Interviewer: The target is a bacterial SCP orthologue domain-containing protein from Mycobacteriales.

Target sequence: MASRRSADPAKTLEAVSAVADWLRDPQRESPARAQLAEAVRLTARTLAAVAPGASVEVRVPPFVAVQCISGPKHTRGTPPNVVETDARTWLLLATGLLDIADAGASVQMSGSRAAEVAHWLPVVRIDP

Starting binder sequence: DEWYAGYSPLDKELVNAMFAASEILDLLRSGSIKSEKDRKIARKQLKEFRKLFEENGVDYDFN

Predicted starting complex, target first:
């Protein structure tokens, strides 16, 4: 099942661009909460739209949790397939500024299929 | 935890609510809640979380 709303690609790029300087250099002024929230929501909705399904949950607290990736639901009695990140880490992954293989402890994954999210990243590209 | 740094009290409450909602969903989907009474309580809690999230701009997929 796709997310409740898909994201407009132009608005997604605009929202990410508004926070891009901070993504490239966290010592720059942090974005306003509304800017951060908008970028996180639109990129997560984009993932859910390009990889529709309910096999993996991506959580970026407190802004969004989406279901994505086709296939069977998790098996009863096993951990659910979850990818959880903070907002900046999510935006780095979503834009391709960070490869998930390099994210280390900044990305928490559980369940046997959580790593499949890497096949669908980035969802929007910006220059380094 | 560094990724909580700078979160307002409301944002911390929303994070905790998101984690609680996800745990309840997992319990319902996995069949771990055996009693119909307890399943009804869990579904009511999820409705309350949905309202909280909608009121505060949290985009949470309850599917």
């Amino acid at each position: 099942m796709a997310s409740r709303r898909s994201a407009d690609p132009a608005k997604t790029l605009e929202a990410v661009s508004a926070v891009a300087d901070w993504l490239r250099d966290p010592q720059r002024e942090s974005p306003a909460r509304a800017q951060l929230a908008e970028a996180v929501r639109l990129t997560a909705r984009t993932l859910a739209a390009v990889a529709p399904g309910a096999s993996v949950e991506v959580r970026v607290p407190p802004f969004v949790a989406v279901q994505c990736i086709s296939g069977p639901k998790h098996t009863r009695g096993t951990p659910p397939n979850v990818v959880e990140t903070d907002a900046r880490t999510w935006l780095l992954l979503a834009t391709g500024l960070l490869d998930i293989a390099d994210a280390g402890a900044s990305v928490q994954m559980s369940g046997s299929r959580a790593a499949e999210v890497a096949h669908w990243l980035p969802v929007v590209r910006i220059d380094p | 935890d560094e990724w909580y740094a700078g979160y307002s009290p409301l944002d911390k409450e929303l994070v905790n609510a998101m984690f609680a909602a996800s745990e309840i969903l997992d319990l319902l989907r996995s069949g771990s809640i055996k009693s119909e009474k307890d399943r009804k309580i869990a579904r009511k809690q999820l409705k309350e979380f949905r309202k909280l999230f909608e009121e505060n701009g949290v985009d949470y997929d309850f599917n």

All structures and binding outcomes here are computed predictions, not measurements.

True or false: relative to the starting design, our reference, the binder mutation D11H would favor binding.

Designer: False; predicted binding is weaker. D11, in the binder's second helix, forms a salt bridge with target R33 and rests against target P62. With histidine there is no reliable pose, plausibly because the negative charge facing R33 is gone.

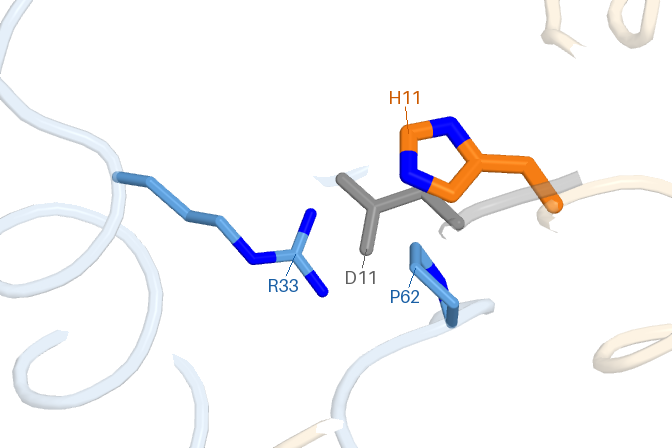
Binder mutation D11H beside target R33 and P62, with the old side chain gray, the new one orange and target residues blue. Dashes in these pictures mark polar contacts in a single prediction; the description keeps to bonds found in a majority of the models.

Interviewer: Would V58W be a step backward for this binder?

Designer: Yes, predicted binding worsens. V58, in a binder loop, sits against target P62 and F63. The tryptophan variant cannot be placed with confidence, so crowding by the large ring is only an inference.

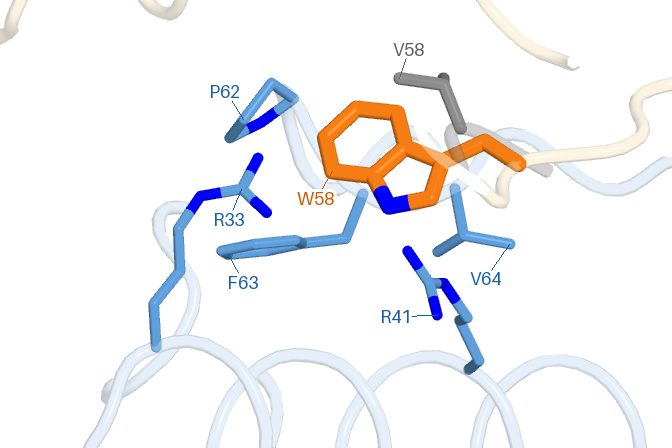
V58W laid onto the reference pose, with target R33, R41, P62, F63 and V64.

Interviewer: If we swap in G57E, does the binder hold on any differently?

Designer: Not really; the predicted hold is about the same. This binder loop position keeps its backbone hydrogen bond to target R41, and glutamate adds a salt bridge to it without evident benefit. Glycine stays.

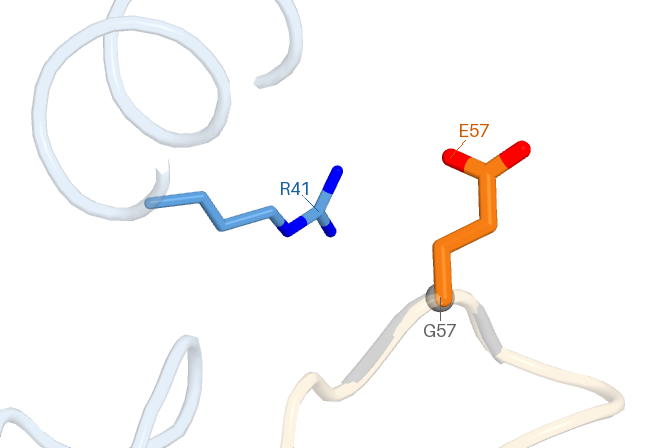
G57E beside target R41.

Interviewer: Is binding enhanced by the F19A variant?

Designer: Yes, enhanced in the prediction, and it becomes the reference. F19, in the binder's second helix, lies against target P61 and E84, whereas alanine only grazes target R59. The pose shifts: binder L14 replaces V15 against target P62, and binder M18 reaches target R59. Removing the ring may let the helix settle better, even though binder R29 approaches the similarly charged target K73.

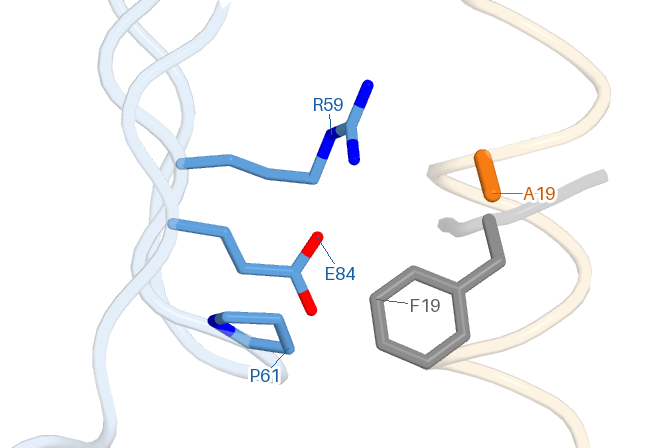
F19A with target R59, P61 and E84.

Interviewer: Assuming the L25R variant were built, would it beat the reference?

Designer: Most likely, yes, by a large predicted margin. L25, further along that helix, has no steady partner. Arginine, long and positive, forms a salt bridge with target E57 and lies along target Q67, which probably drives the gain. Binder W3, M18 and D61 also pick up target Q108, A65 and Q67 respectively, while binder M18 leaves target R59 and binder D26 loses its hydrogen bond to target H74. L25R is carried forward.

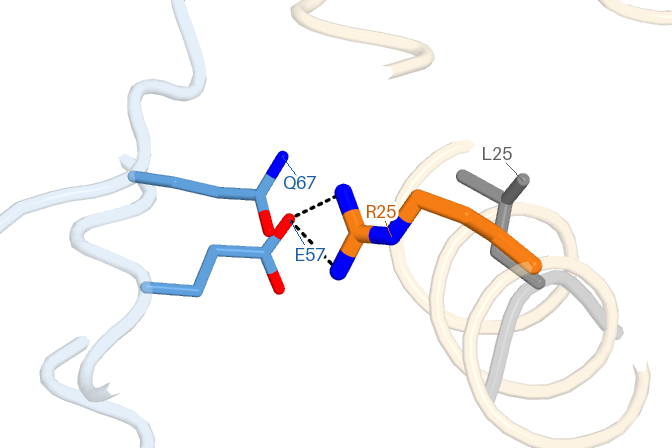
L25R with target E57 and Q67.

Interviewer: True or false: D1P would favor binding.

Designer: True, as modelled, and it joins the reference. Aspartate at the binder's amino terminus only brushes target Q108, while proline nestles against it. The rigid ring may steady that end.

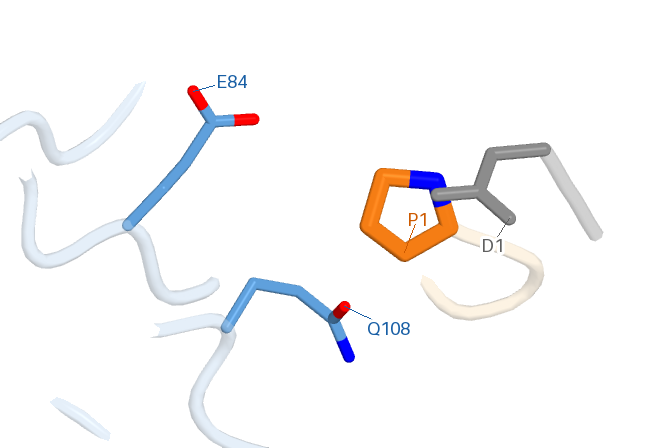
D1P with target E84 and Q108.

Interviewer: Would D26E be a step backward?

Designer: No, the prediction is more like standing still. D26, in the binder's second helix, hardly reaches target H74 and P80. The longer glutamate does meet P80, and binder S30 meets target R76, but these contacts seem to add little. Aspartate stays.

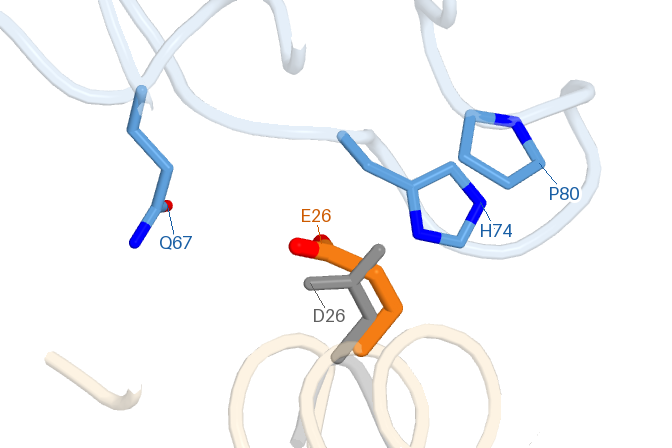
D26E with target Q67, H74 and P80.

Interviewer: If we swap in Y7N, does the hold change?

Designer: Yes, the binder is predicted to lose much of its hold. Y7, in a binder loop, only skims target P61, P62 and D86, and asparagine makes no lasting contact. However, binder W3 also loses target E84 and T85, and binder D11 loses target P62. The aromatic ring may support these neighbors, and it stays.

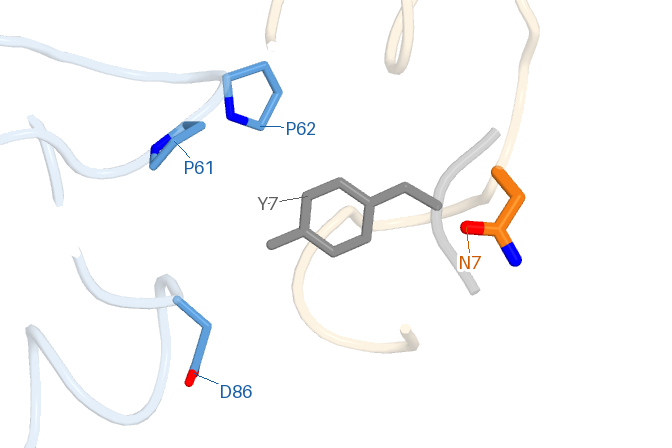
Y7N with target P61, P62 and D86.

Interviewer: Is binding enhanced by V15L?

Designer: No, computed binding is essentially unaltered. Either hydrophobic side chain in the binder's second helix covers target P61. Binder Y7 also closes in on that proline, to no clear advantage, so valine remains.

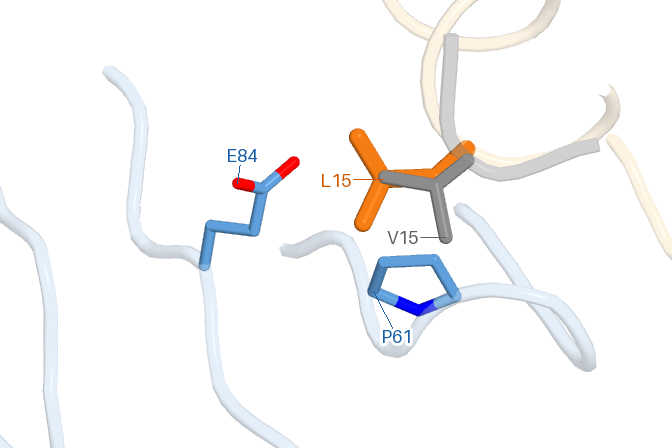
V15L with target P61 and E84.

Interviewer: Assuming S22R were built, would it beat the reference?

Designer: Probably not; it is expected to fall far short. S22, in the binder's second helix, hydrogen-bonds to target E57 and R59. Arginine gives up those bonds and puts a positive charge against R59. Binder M18 and D61 also lose contacts with target A65, and binder R25 with target Q67. Bulk and repulsion may both contribute, and serine stays.

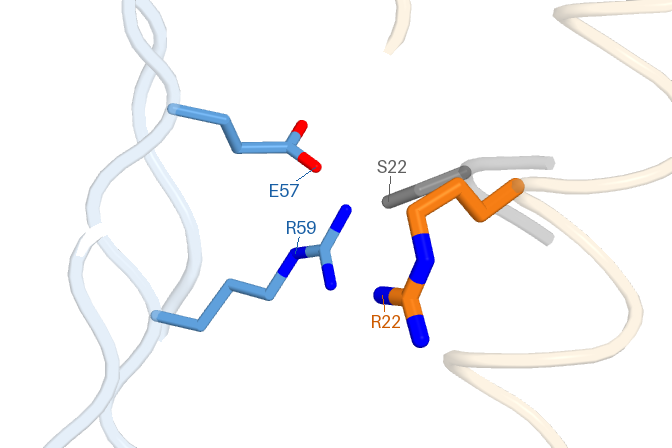
S22R with target E57 and R59.

Interviewer: True or false: D11N would favor binding.

Designer: False; it is predicted to disfavor binding strongly. Binder D11 pairs with target R33 and leans on target P62, while asparagine scarcely meets either. Binder S22 also loses its hydrogen bond to target R59. Asparagine is nearly the same size as aspartate but neutral, which points to the charge as what matters. D11 is retained.

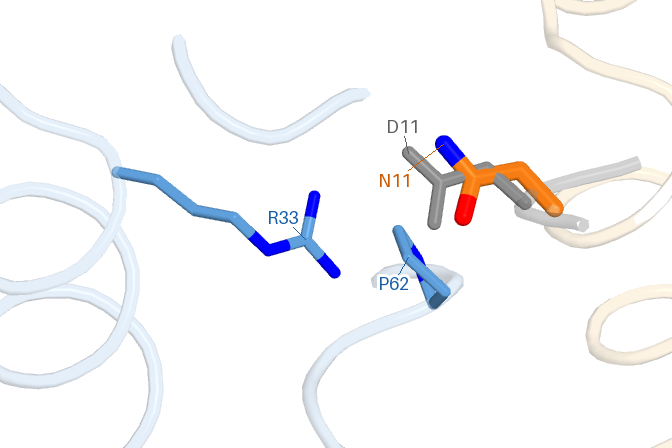
D11N with target R33 and P62.

Interviewer: Would R29K together with D59E be a step backward?

Designer: No, a predicted step forward, and both enter the reference. In the binder's strand, E59 keeps aspartate's salt bridge to target R45 and its backbone hydrogen bonds to target F63 and A65, and reaches a further salt bridge with target R5. In the second helix, R29K gives up a hydrogen bond to target Q67 and leaves lysine near the positive target K73. Binder S22 loses its bond to target R59. The new salt bridge is a tempting explanation, but neither mutation is tested alone.

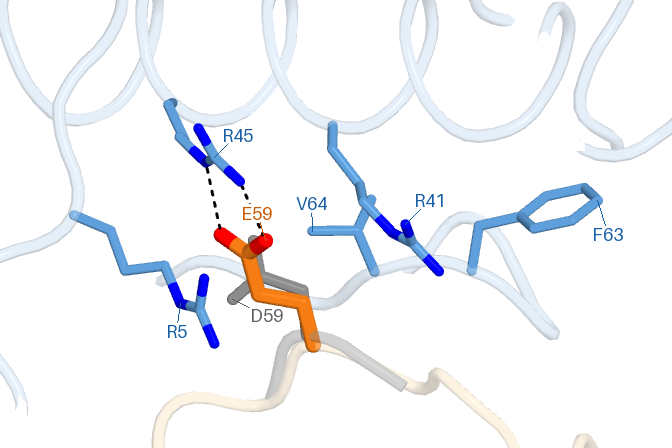
D59E with target R5, R41, R45, F63 and V64.

Interviewer: If we swap in D11E and M18W, does the binder hold on differently?

Designer: Yes, its predicted hold drops sharply, and neither is kept. In the reference, binder D11 pairs with target R33, and binder M18 spreads from the same helix over target P61, P62, V64 and A65. The variant has no dependable pose. Tryptophan might overfill that patch or glutamate might misplace the charge; the effects cannot be separated.

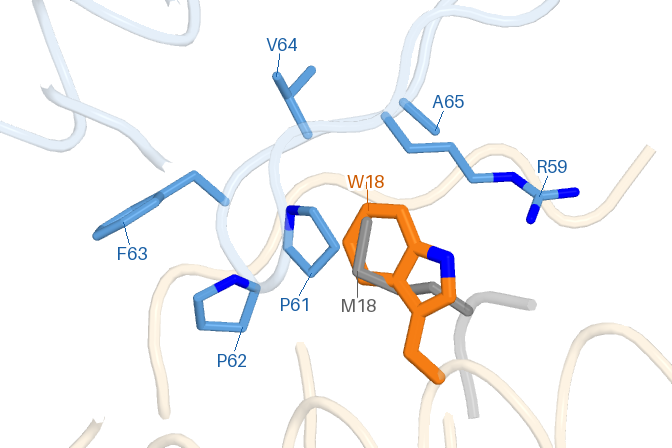
M18W with target R59, P61, P62, F63, V64 and A65.

Interviewer: Is binding enhanced by D61N?

Designer: No, it is essentially unaltered as modelled. D61, in the binder's strand, hydrogen-bonds to target Q67, while asparagine only brushes target A65 and Q67. That bond appears dispensable, though the reference keeps aspartate.

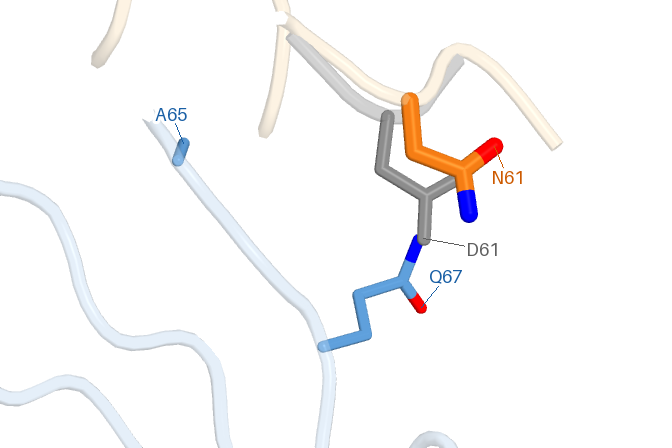
D61N with target A65 and Q67.

Interviewer: If S22D were built, would it outdo the reference?

Designer: Probably not; predicted binding is far weaker. Binder S22 hydrogen-bonds to target E57, whereas aspartate finds no stable partner and the binder sits differently. Repulsion from E57 is plausible. Since both charged replacements fare badly, this spot seems to suit the small, neutral serine, which stays.

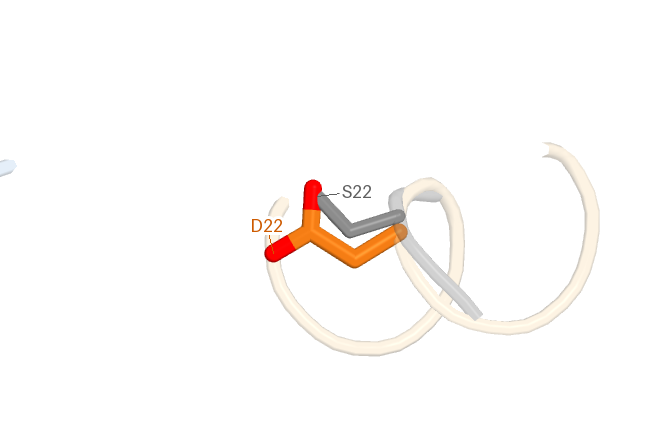
S22D, with the old binder laid onto the new pose.

Interviewer: True or false: R25S would favor binding.

Designer: False; computed binding falls steeply. Serine is too short and lacks the charge to replace binder R25 at target E57 and Q67. Further away, binder W3 and Y7 lose contacts with target P61, and W3 its hydrogen bond to target S106. Arginine looks like an anchor and remains.

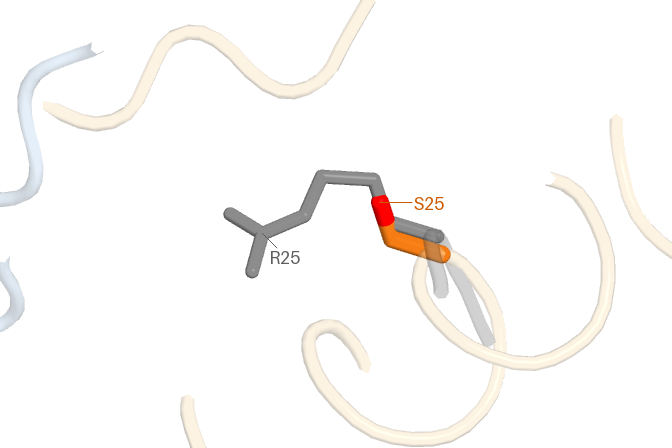
R25S, with the old binder laid onto the new pose.

Interviewer: Would V58M be a step backward?

Designer: Yes, modelled binding worsens, so valine stays. Binder V58 touches target P62, and methionine adds target F63. Elsewhere, binder Y4 gains target P61 and E84, but binder W3 and Y7 lose their hydrogen bonds to the target backbone. As with tryptophan, a larger side chain here may disturb the overall fit.

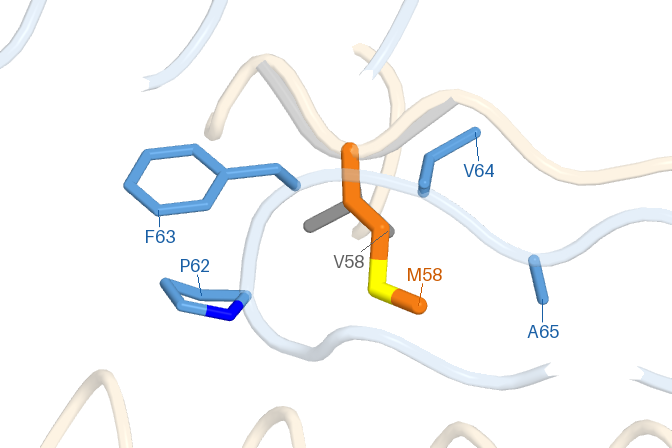
V58M with target P62, F63, V64 and A65.

Interviewer: Which design ranks best overall?

Designer: The one carrying D1P, F19A, L25R, R29K and D59E. Its predicted binding is far better than the starting design's, and its interface is modelled with confidence.

Final sequence: PEWYAGYSPLDKELVNAMAAASEIRDLLKSGSIKSEKDRKIARKQLKEFRKLFEENGVEYDFN

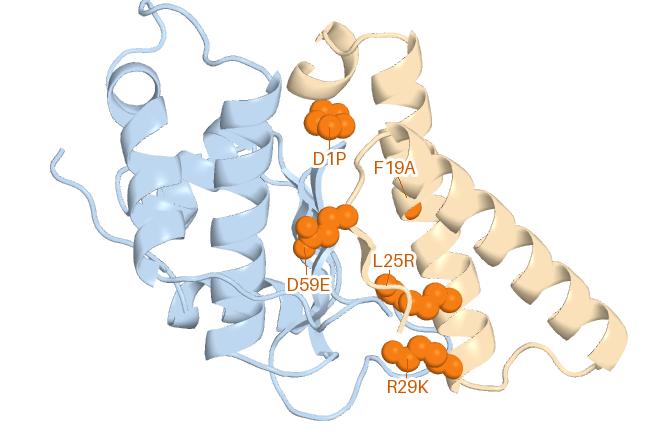
The final complex, with the target pale blue, the binder pale orange and side chains that differ from the start as orange spheres.

Interviewer: What does this target want from a binder?

Designer: The predictions favor two charged anchors on the binder's second helix: D11 facing target R33, and R25 facing target E57. Between them, hydrophobic L14, V15 and M18 cover the target patch around P61 and P62, with a small alanine at 19 and a neutral serine at 22. Near the binder's amino terminus, they favor proline at 1 and tyrosine at 7, alongside W3 lying against target E84 to D86. The binder's strand pairs with the backbone of target F63 and A65, and its acidic E59 meets target R5 and R45, though that mutation is assessed only together with R29K.

They disfavor removing either anchor's charge, putting a charged residue at binder position 22, replacing Y7 with asparagine, enlarging V58, or combining D11E with M18W. Extra contacts alone, as at binder positions 26 and 57, bring no clear predicted gain.